Interviewer: The target here is a response regulator of the LytR/AlgR family from Blautia, or possibly one domain of it, and the binder is a nanobody. Both are numbered sequentially along the chains shown, not by an antibody scheme. Which surface does the nanobody cover?
Target: MDITYVENIGRNVRYNLQSGRKIEAGRRNGTFEEVVAPLADEKEFVQTHKSFFVNLKYIKSIRENHVLLDNGTEIPVAKRRKTELQNKYMAYTFGDEII
Starting nanobody: QVQLVESGGGLVQPGGSLRLSCAASGFTLSDYHIGWFRQDPGKEREFVAALDYYFGAAAYADSVKGRFTISRDNAKNTLYLQMNNPKPEDTAVYYCARQDPDYPRFRERNLDYWGQGTQVTVSS

Predicted structure:
């Protein structure tokens, strides 16, 4: 099961799979950041926006205010999160072997 | 027809400097991740440095950080590697290579075009 991005929609969390399938996790327990924290410890994910958590593996390109995923989805990037996105993207893209 | 041509290699003394060039044709350098690898005889190619196309940010192998600087001149469509304070272990054939857009990781196996290489020899 390969997650492309996770979205916070009100009190619900949606996991978007590479296959196009969407998994609704129902009402979240805690903040969005707390719910996605297990994925955040993995080197291939980054939070781009208060409501979006993105798998770096599926980023096709980075634009001024969003990332474009391989499947054409545009995910917003908050201004205050651009530095973290850059750091994680550079480490993922150019860094040493990552599992 | 995409082409990458390295130049500027040669013999350099330890502690000196040398600048490598990679002239690109058939594509715009700033539209792709682009970078340098090097290879000792009998070994696999090793990542040296790269520029990301979006941020214009550089990534370096730990072994060259603080000594090598990657840059580009968009008007000349040319990538550079400035090699300061080279060491004998920097002796290698240096290649420039371009991202295959279908693969997100900048790895030897994921690059679609390579130059022919330029030899750098750091004397003892």
């Amino acid at each position: 099961m390969d997650i492309t991005y996770v979205e916070n929609i009100g009190r619900n969390v949606r996991y978007n799979l590479q296959s196009g399938r969407k998994i609704e996790a129902g009402r979240r327990n805690g903040t969005f950041e707390e719910v996605v924290a297990p994925l955040a410890d993995e080197k291939e994910f980054v939070q781009t926006h208060k409501s979006f958590f993105v798998n770096l593996k599926y980023i096709k390109s980075i634009r001024e205010n969003h990332v474009l995923l391989d499947n054409g989805t545009e995910i917003p990037v908050a201004k205050r999160r651009k530095t973290e996105l850059q750091n994680k993207y550079m480490a993922y893209t150019f860094g040493d072997e990552i599992i | 027809q995409v082409q990458l041509v390295e130049s500027g290699g040669g013999l350099v003394q330890p502690g000196g400097s040398l600048r490598l060039s990679c002239a690109a044709s058939g594509f715009t350098l700033s539209d792709y991740h682009i970078g340098w690898f090097r290879q000792d005889p009998g070994k696999e190619r090793e990542f040296v440095a790269a520029l990301d196309y979006y941020f214009g940010a550089a990534a370096y192998a730990d072994s060259v950080k603080g000594r090598f600087t990657i840059s580009r001149d968009n008007a000349k469509n040319t990538l550079y590697l400035q090699m300061n304070n080279p060491k004998p272990e920097d002796t290698a054939v240096y290649y420039c290579a371009r991202q295959d857009p279908d693969y997100p990781r900048f790895r030897e196996r994921n690059l679609d075009y390579w130059g022919q290489g330029t030899q750098v020899t750091v004397s003892s």

Designer: It covers a patch built around a helix near the target's C-terminal end. Tyr89, Met90, Tyr92 and Phe94 offer aromatic and greasy surface, and Gln86 sits one turn earlier. To one side runs a strand with Lys60, Ser61 and Ile62; to the other, a loop with Gly95 and Asp96. The binder's CDR2 lies over the helix and strand, while CDR3 follows the target from Tyr92 to Gly95. The structures and the binding effects I describe are all computed; nothing has been measured.

Interviewer: Start in CDR3, with Pro104. True or false: compared with the baseline, P104A changes binding very little?

Designer: True, by the prediction, so the starting design remains the baseline. Pro104 packs against the target's Tyr92. Ala104 only grazes Tyr92, Lys57 and Thr93. The proline's contact is probably too modest for its loss to matter much.

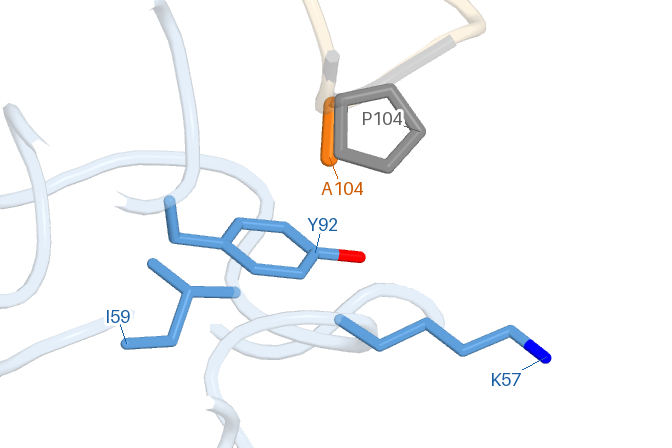
Close-up of P104A, with the old side chain gray, the new one orange and the target's Lys57, Ile59 and Tyr92 in blue. Here and below, any dashes link polar atoms that lie close in one sampled model; the description keeps to bonds found in a majority of the models.

Interviewer: Next, a double mutant in CDR2, D52Q + F55Y. How is the favourability of binding affected?

Designer: It is predicted to be essentially unaffected, and the baseline stays. Asp52 packs on the target's Met90 and Phe94; Gln52 keeps both, adds Tyr89 and hydrogen-bonds to Gln86. Phe55 packs on Ile62, Gln86 and Tyr89, whereas Tyr55 keeps only Ile62, with a side-chain hydrogen bond to that residue's backbone. New polar contacts may be offsetting lost packing, but the pair can't be separated.

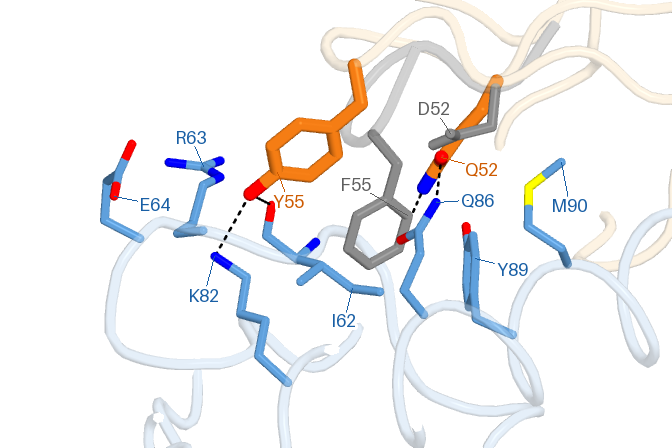
Close-up of D52Q + F55Y beside the target's Ile62, Arg63, Glu64, Lys82, Gln86, Tyr89 and Met90.

Interviewer: Staying at position 52, is the D52W mutant an upgrade or a downgrade?

Designer: A downgrade, and a large one by the prediction; Asp52 stays. It is a small acidic residue resting on the target's Met90 and Phe94. With Trp52 the model gives no placement reliable enough to read contacts from. My inference is that so bulky a side chain doesn't fit where aspartate does.

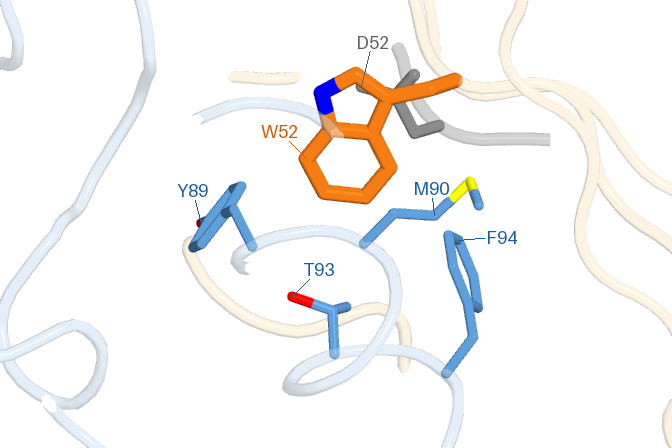
Close-up of D52W beside the target's Tyr89, Met90, Thr93 and Phe94.

Interviewer: Now H33Q + R105D, one substitution in CDR1 and one in CDR3. Does this pair leave binding about where it was?

Designer: No; binding is predicted to deteriorate, and the baseline is kept. His33 hydrogen-bonds to the target's Tyr89 and packs on it and Phe94. Arg105 packs on Tyr92 and its side chain hydrogen-bonds to that residue's backbone. The mutant's pose is too uncertain to show what replaces these contacts. A short acidic side chain probably can't stand in for a long basic one at 105, though the glutamine may share the blame.

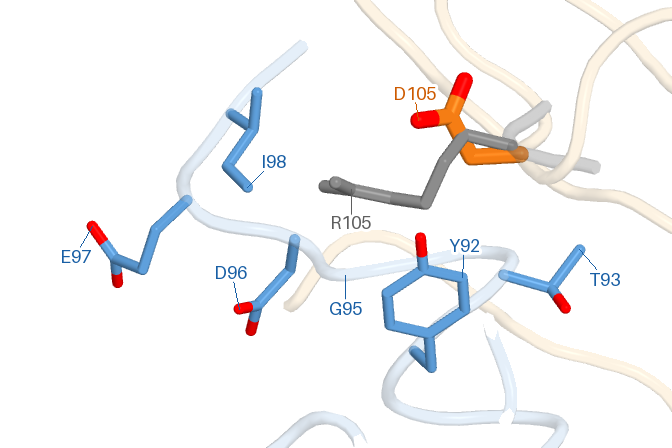
Close-up of R105D, from the H33Q + R105D mutant, beside the target's Tyr92, Thr93, Gly95, Asp96, Glu97 and Ile98.

Interviewer: Back to CDR2, with Y53T + F55I. What happens to the favourability of binding?

Designer: It goes up, by the prediction, and both substitutions enter the baseline. Tyr53 merely brushes the target's strand, while the side chain of Thr53 hydrogen-bonds to the backbone of Lys60. Ile55 keeps Ile62 but gives up Gln86 and Tyr89. Nearby, Asp52 gains a hydrogen bond to Gln86. A small polar residue may suit the strand's edge better than a large ring, but this mutant alone can't say which substitution helps.

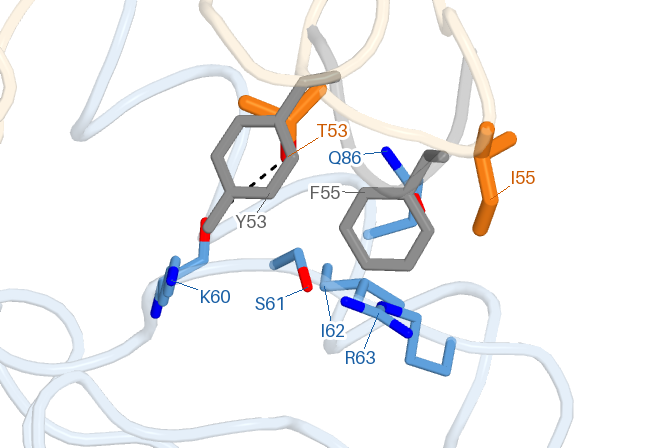
Close-up of Y53T + F55I, the old binder laid onto the new pose, with the target's Lys60, Ser61, Ile62, Arg63 and Gln86.

Interviewer: Ala59 also sits in CDR2. Would you call A59D an upgrade or a downgrade?

Designer: A downgrade, with a large predicted loss, so Ala59 remains. Alanine packs on the target's Phe94, and so does the aspartate, which means the contacts alone don't explain the result. A likely reason is that a charged group is being pressed against an aromatic ring with no polar partner in view.

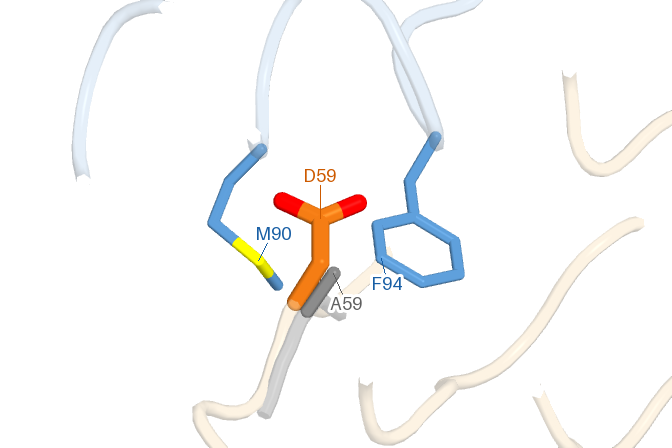
Close-up of A59D beside the target's Met90 and Phe94.

Interviewer: Y54F + F106Y takes a hydroxyl from one ring and adds one to another. True or false: binding hardly changes?

Designer: False; it is predicted to deteriorate, and the baseline holds. Tyr54 packs on the target's Arg63, while Phe54 moves to Lys60 and Ser61. At 106, the backbone pairing with Thr93 and the packing on Phe94 both survive the change. His33, however, loses its packing on Tyr89 and Thr93, which may be part of the cost. Neither substitution can be blamed separately.

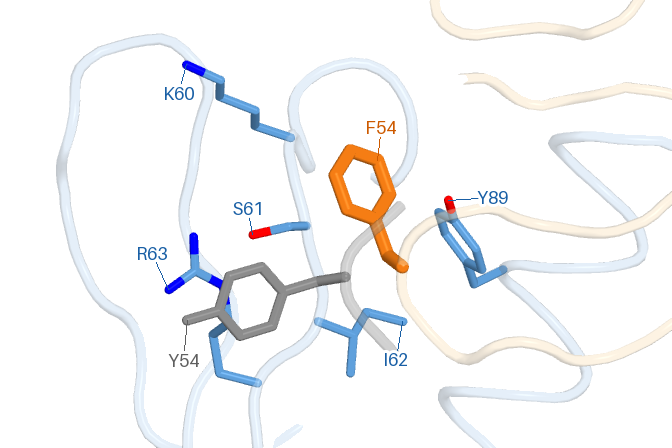
Close-up of Y54F, from the Y54F + F106Y mutant, beside the target's Lys60, Ser61, Ile62, Arg63 and Tyr89.

Interviewer: What does D52I + R105Y do to the favourability of binding?

Designer: It goes down, as modelled, so neither substitution is kept. In this baseline Asp52 hydrogen-bonds to the target's Gln86 and packs on Met90 and Phe94. Ile52 loses the hydrogen bond and adds packing on Tyr89. Tyr105 still packs on Tyr92, as Arg105 does, but neighbouring Arg107 drops its hydrogen bond to the backbone of Gly95. Extra greasy contact apparently doesn't repay the lost polar ones, though the two changes remain entangled.

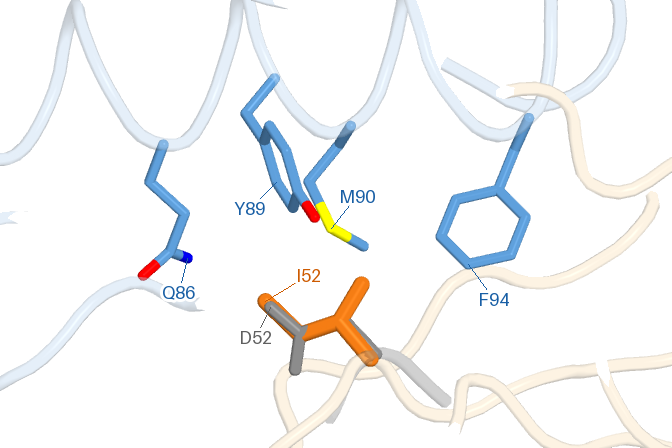
Close-up of D52I, from the D52I + R105Y mutant, beside the target's Gln86, Tyr89, Met90 and Phe94.

Interviewer: D52N + R107L is gentler at 52, but it also changes Arg107. Upgrade or downgrade?

Designer: A downgrade, predicted to be large; the baseline is unchanged. Asp52 has the contacts just described, and the side chain of Arg107 hydrogen-bonds to the target's backbone at Thr93 and Gly95. No trustworthy pose emerges for the mutant, so its new contacts are unknown. Leucine cannot make Arg107's hydrogen bonds, which is a plausible reason, but the asparagine could contribute too.

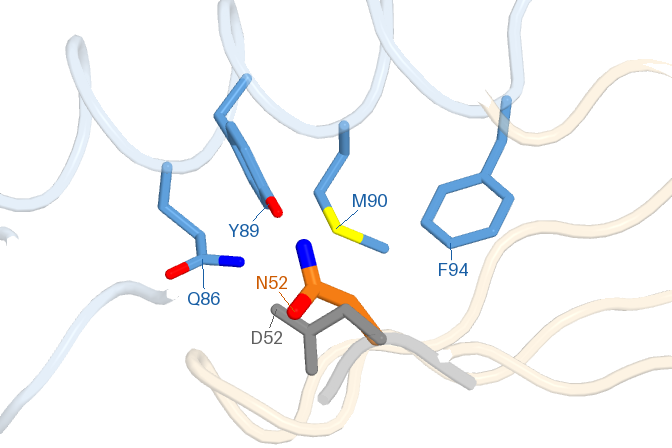
Close-up of D52N, from the D52N + R107L mutant, laid onto the earlier design's pose, with the target's Gln86, Tyr89, Met90 and Phe94.

Interviewer: I55F puts the original phenylalanine back while leaving Thr53 in place. Is it true that this barely matters?

Designer: No, it matters: binding is predicted to improve, and Phe55 joins the baseline. Ile55 packs only on the target's Ile62, whereas Phe55 reaches Ile62, Gln86 and Tyr89. Tyr54 also settles on the strand, packing on Ser61 and Ile62 and hydrogen-bonding to the backbone of Lys60. The wider aromatic surface probably accounts for the gain. The baseline now differs from the starting design only by Y53T, so that substitution is predicted to help by itself.

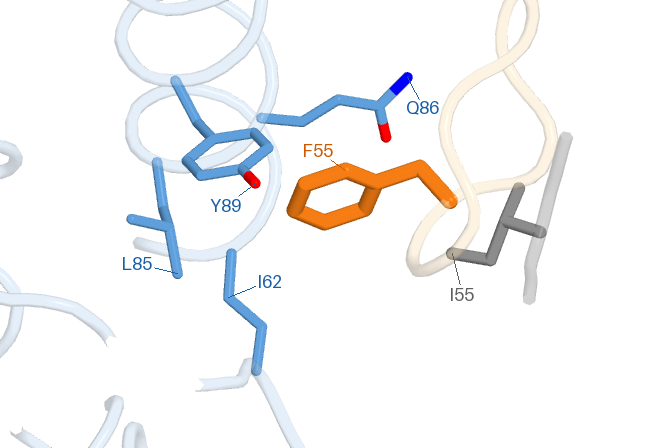
Close-up of I55F, the old binder laid onto the new pose, with the target's Ile62, Leu85, Gln86 and Tyr89.

Interviewer: With that settled, how does Y54F alone affect the favourability of binding?

Designer: The prediction shows no real effect, and Tyr54 stays. Phe54 gives up the side-chain hydrogen bond to the backbone of the target's Lys60 but keeps its packing on Ser61, Ile62 and Tyr89. The ring probably does most of the work here, with the hydroxyl adding little.

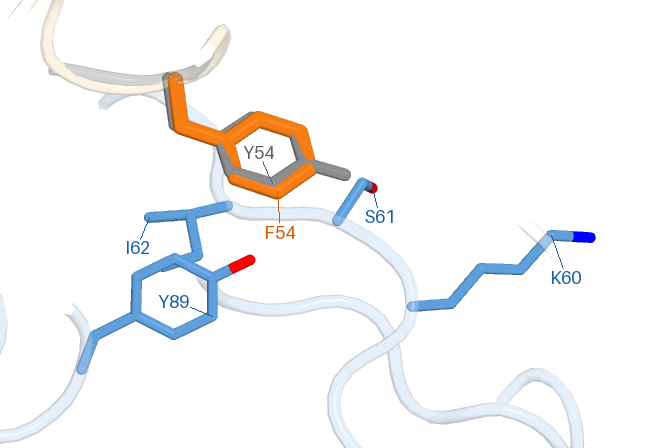
Close-up of Y54F beside the target's Lys60, Ser61, Ile62 and Tyr89.

Interviewer: Add a charge next door, then: T53E + Y54F. Upgrade, downgrade or neither?

Designer: Neither; it is predicted to be a sideways move, and the baseline stands. In the current pose Thr53 has no lasting contact with the target, and Glu53 has none either. Phe54 again keeps the ring's packing without the hydrogen bond. Position 53 is probably exposed enough to accept a charge, at least alongside Phe54.

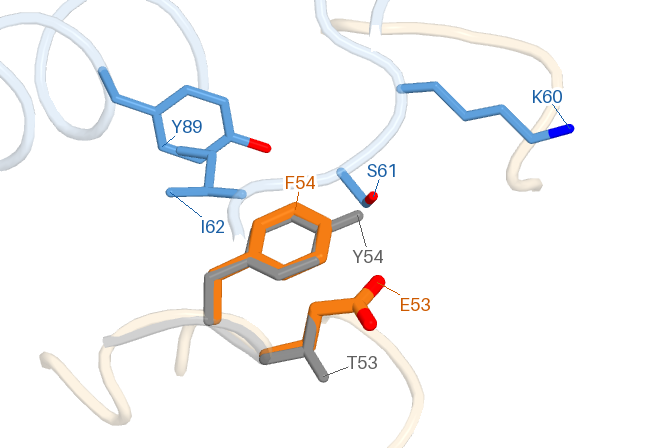
Close-up of T53E + Y54F beside the target's Lys60, Ser61, Ile62 and Tyr89.

Interviewer: A50E + A58P replaces two small CDR2 residues. True or false: binding stays about the same?

Designer: False; it is predicted to deteriorate badly, and both alanines stay. Ala50 packs on the target's Phe94, and Ala58 lightly touches Met90. The mutant has no dependable pose to compare. A larger, charged glutamate facing Phe94 is a likely problem, but the proline may be just as much at fault.

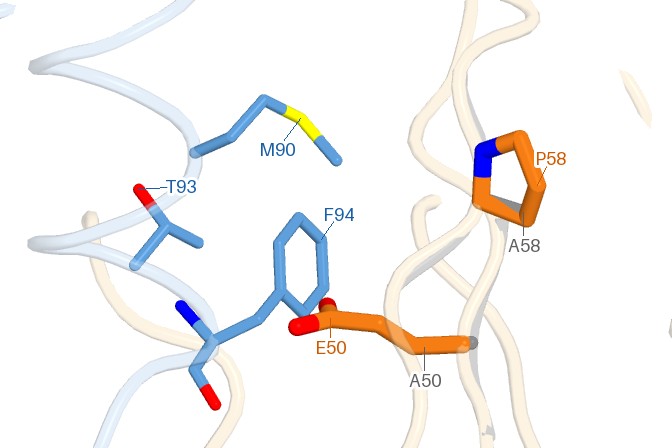
Close-up of A50E + A58P, laid onto the earlier design's pose, with the target's Met90, Thr93 and Phe94.

Interviewer: And A58T by itself? Which way does the favourability go?

Designer: Down, and by a lot in the prediction, so Ala58 is kept. Thr58 touches the target's Met90 as lightly as alanine does. The visible change is in Tyr54, which loses its hydrogen bond to Lys60's backbone and its packing on Ser61 and Tyr89. The extra bulk may be disturbing the loop, though these contacts don't fully explain so large a drop.

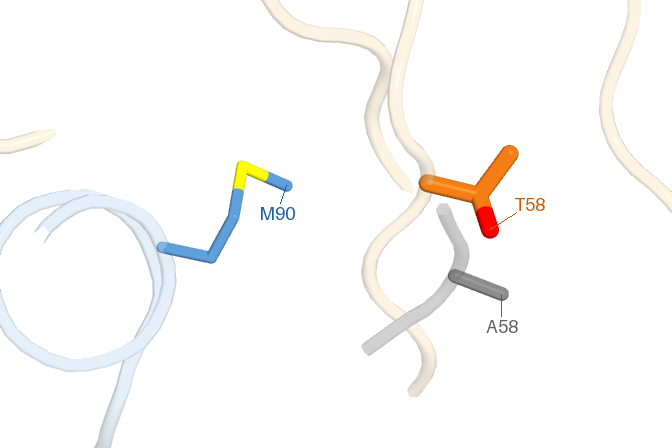
Close-up of A58T beside the target's Met90.

Interviewer: H33N + P104K touches CDR1 and CDR3 together. Is this mutant an upgrade or a downgrade?

Designer: An upgrade, by the prediction, and both substitutions are carried forward. Asn33 keeps the hydrogen bond to the target's Tyr89 and the packing on Phe94, losing only His33's packing on Tyr89. Pro104 packs on Lys57; Lys104 instead forms a salt bridge with Asp70, and its side chain hydrogen-bonds to the backbone of Ile59. That pairing of opposite charges is a plausible source of the gain, but the substitutions aren't tested apart.

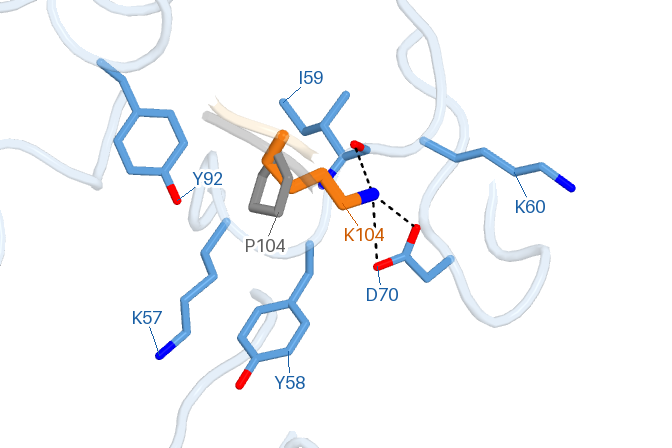
Close-up of P104K, from the H33N + P104K mutant, beside the target's Lys57, Tyr58, Ile59, Lys60, Asp70 and Tyr92.

Interviewer: Arg105 has only been changed in company so far. Does R105S alone leave binding much as it was?

Designer: No; a large deterioration is predicted, and Arg105 stays. Its side chain packs on the target's Tyr92 and hydrogen-bonds to the backbone there. Ser105 barely reaches Tyr92 and Thr93, and Arg107 loses its hydrogen bond to Gly95's backbone. Serine is probably too short to replace arginine's contacts.

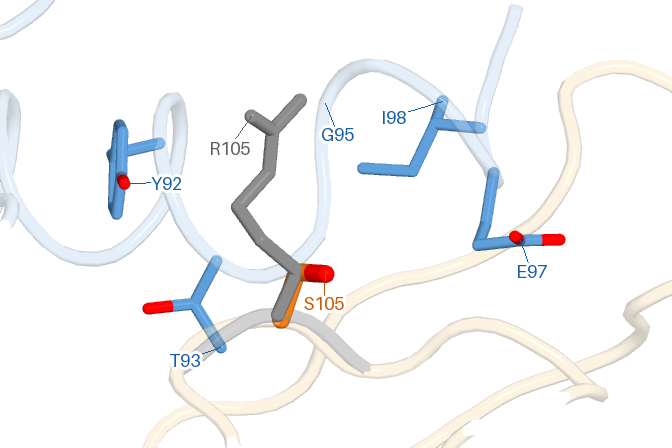
Close-up of R105S beside the target's Tyr92, Thr93, Gly95, Glu97 and Ile98.

Interviewer: Which design comes out best overall?

Designer: The H33N + P104K mutant, which also carries Y53T. Those three substitutions are all that separate it from the starting design, and it is predicted to bind far better.
Best design: QVQLVESGGGLVQPGGSLRLSCAASGFTLSDYNIGWFRQDPGKEREFVAALDTYFGAAAYADSVKGRFTISRDNAKNTLYLQMNNPKPEDTAVYYCARQDPDYKRFRERNLDYWGQGTQVTVSS

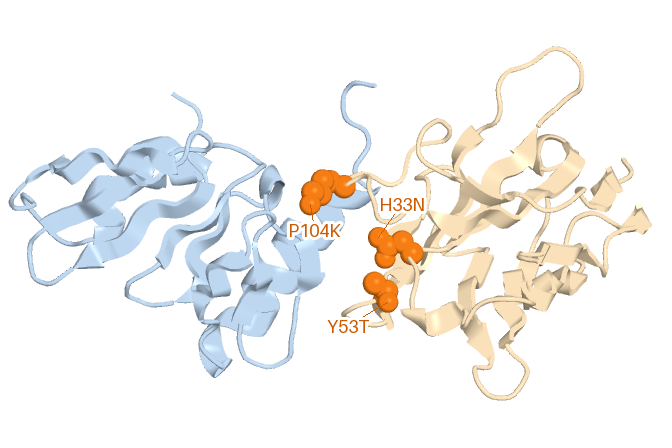
The whole final complex, with the target pale blue, the binder pale orange and the side chains that differ from the start shown as orange spheres.

Interviewer: So what does this target want from a binder?

Designer: The predictions favor broad aromatic packing on the helix and strand, with well-placed polar groups around it. Position 55 wants phenylalanine, which outdoes isoleucine over Ile62, Gln86 and Tyr89. Position 54 wants an aromatic ring, and tyrosine and phenylalanine look equivalent in the later baseline. Position 53 prefers threonine to tyrosine and seems to tolerate glutamate.

Facing Met90 and Phe94, keep positions 50, 58 and 59 as alanine. A59D and A58T are each costly alone; A50E is tested only alongside A58P. At 52, aspartate is the safe choice: tryptophan is clearly bad, glutamine is neutral within a pair, and isoleucine and asparagine appear only in losing pairs.

In CDR3, keep Arg105 for Tyr92; its loss alone is predicted to be severe. Arg107, which holds the backbone at Thr93 and Gly95, also looks worth keeping, though R107L is tested only in a pair. Phe106 pairs with Thr93 through its backbone, and its one replacement, tyrosine, comes in a losing pair. A lysine at 104 can reach Asp70, and asparagine at 33 can hold Tyr89, but their benefit is predicted only for the two together. Above all, avoid putting bulk or acidic charge against Phe94, or trading the arginines for side chains that can't make their contacts.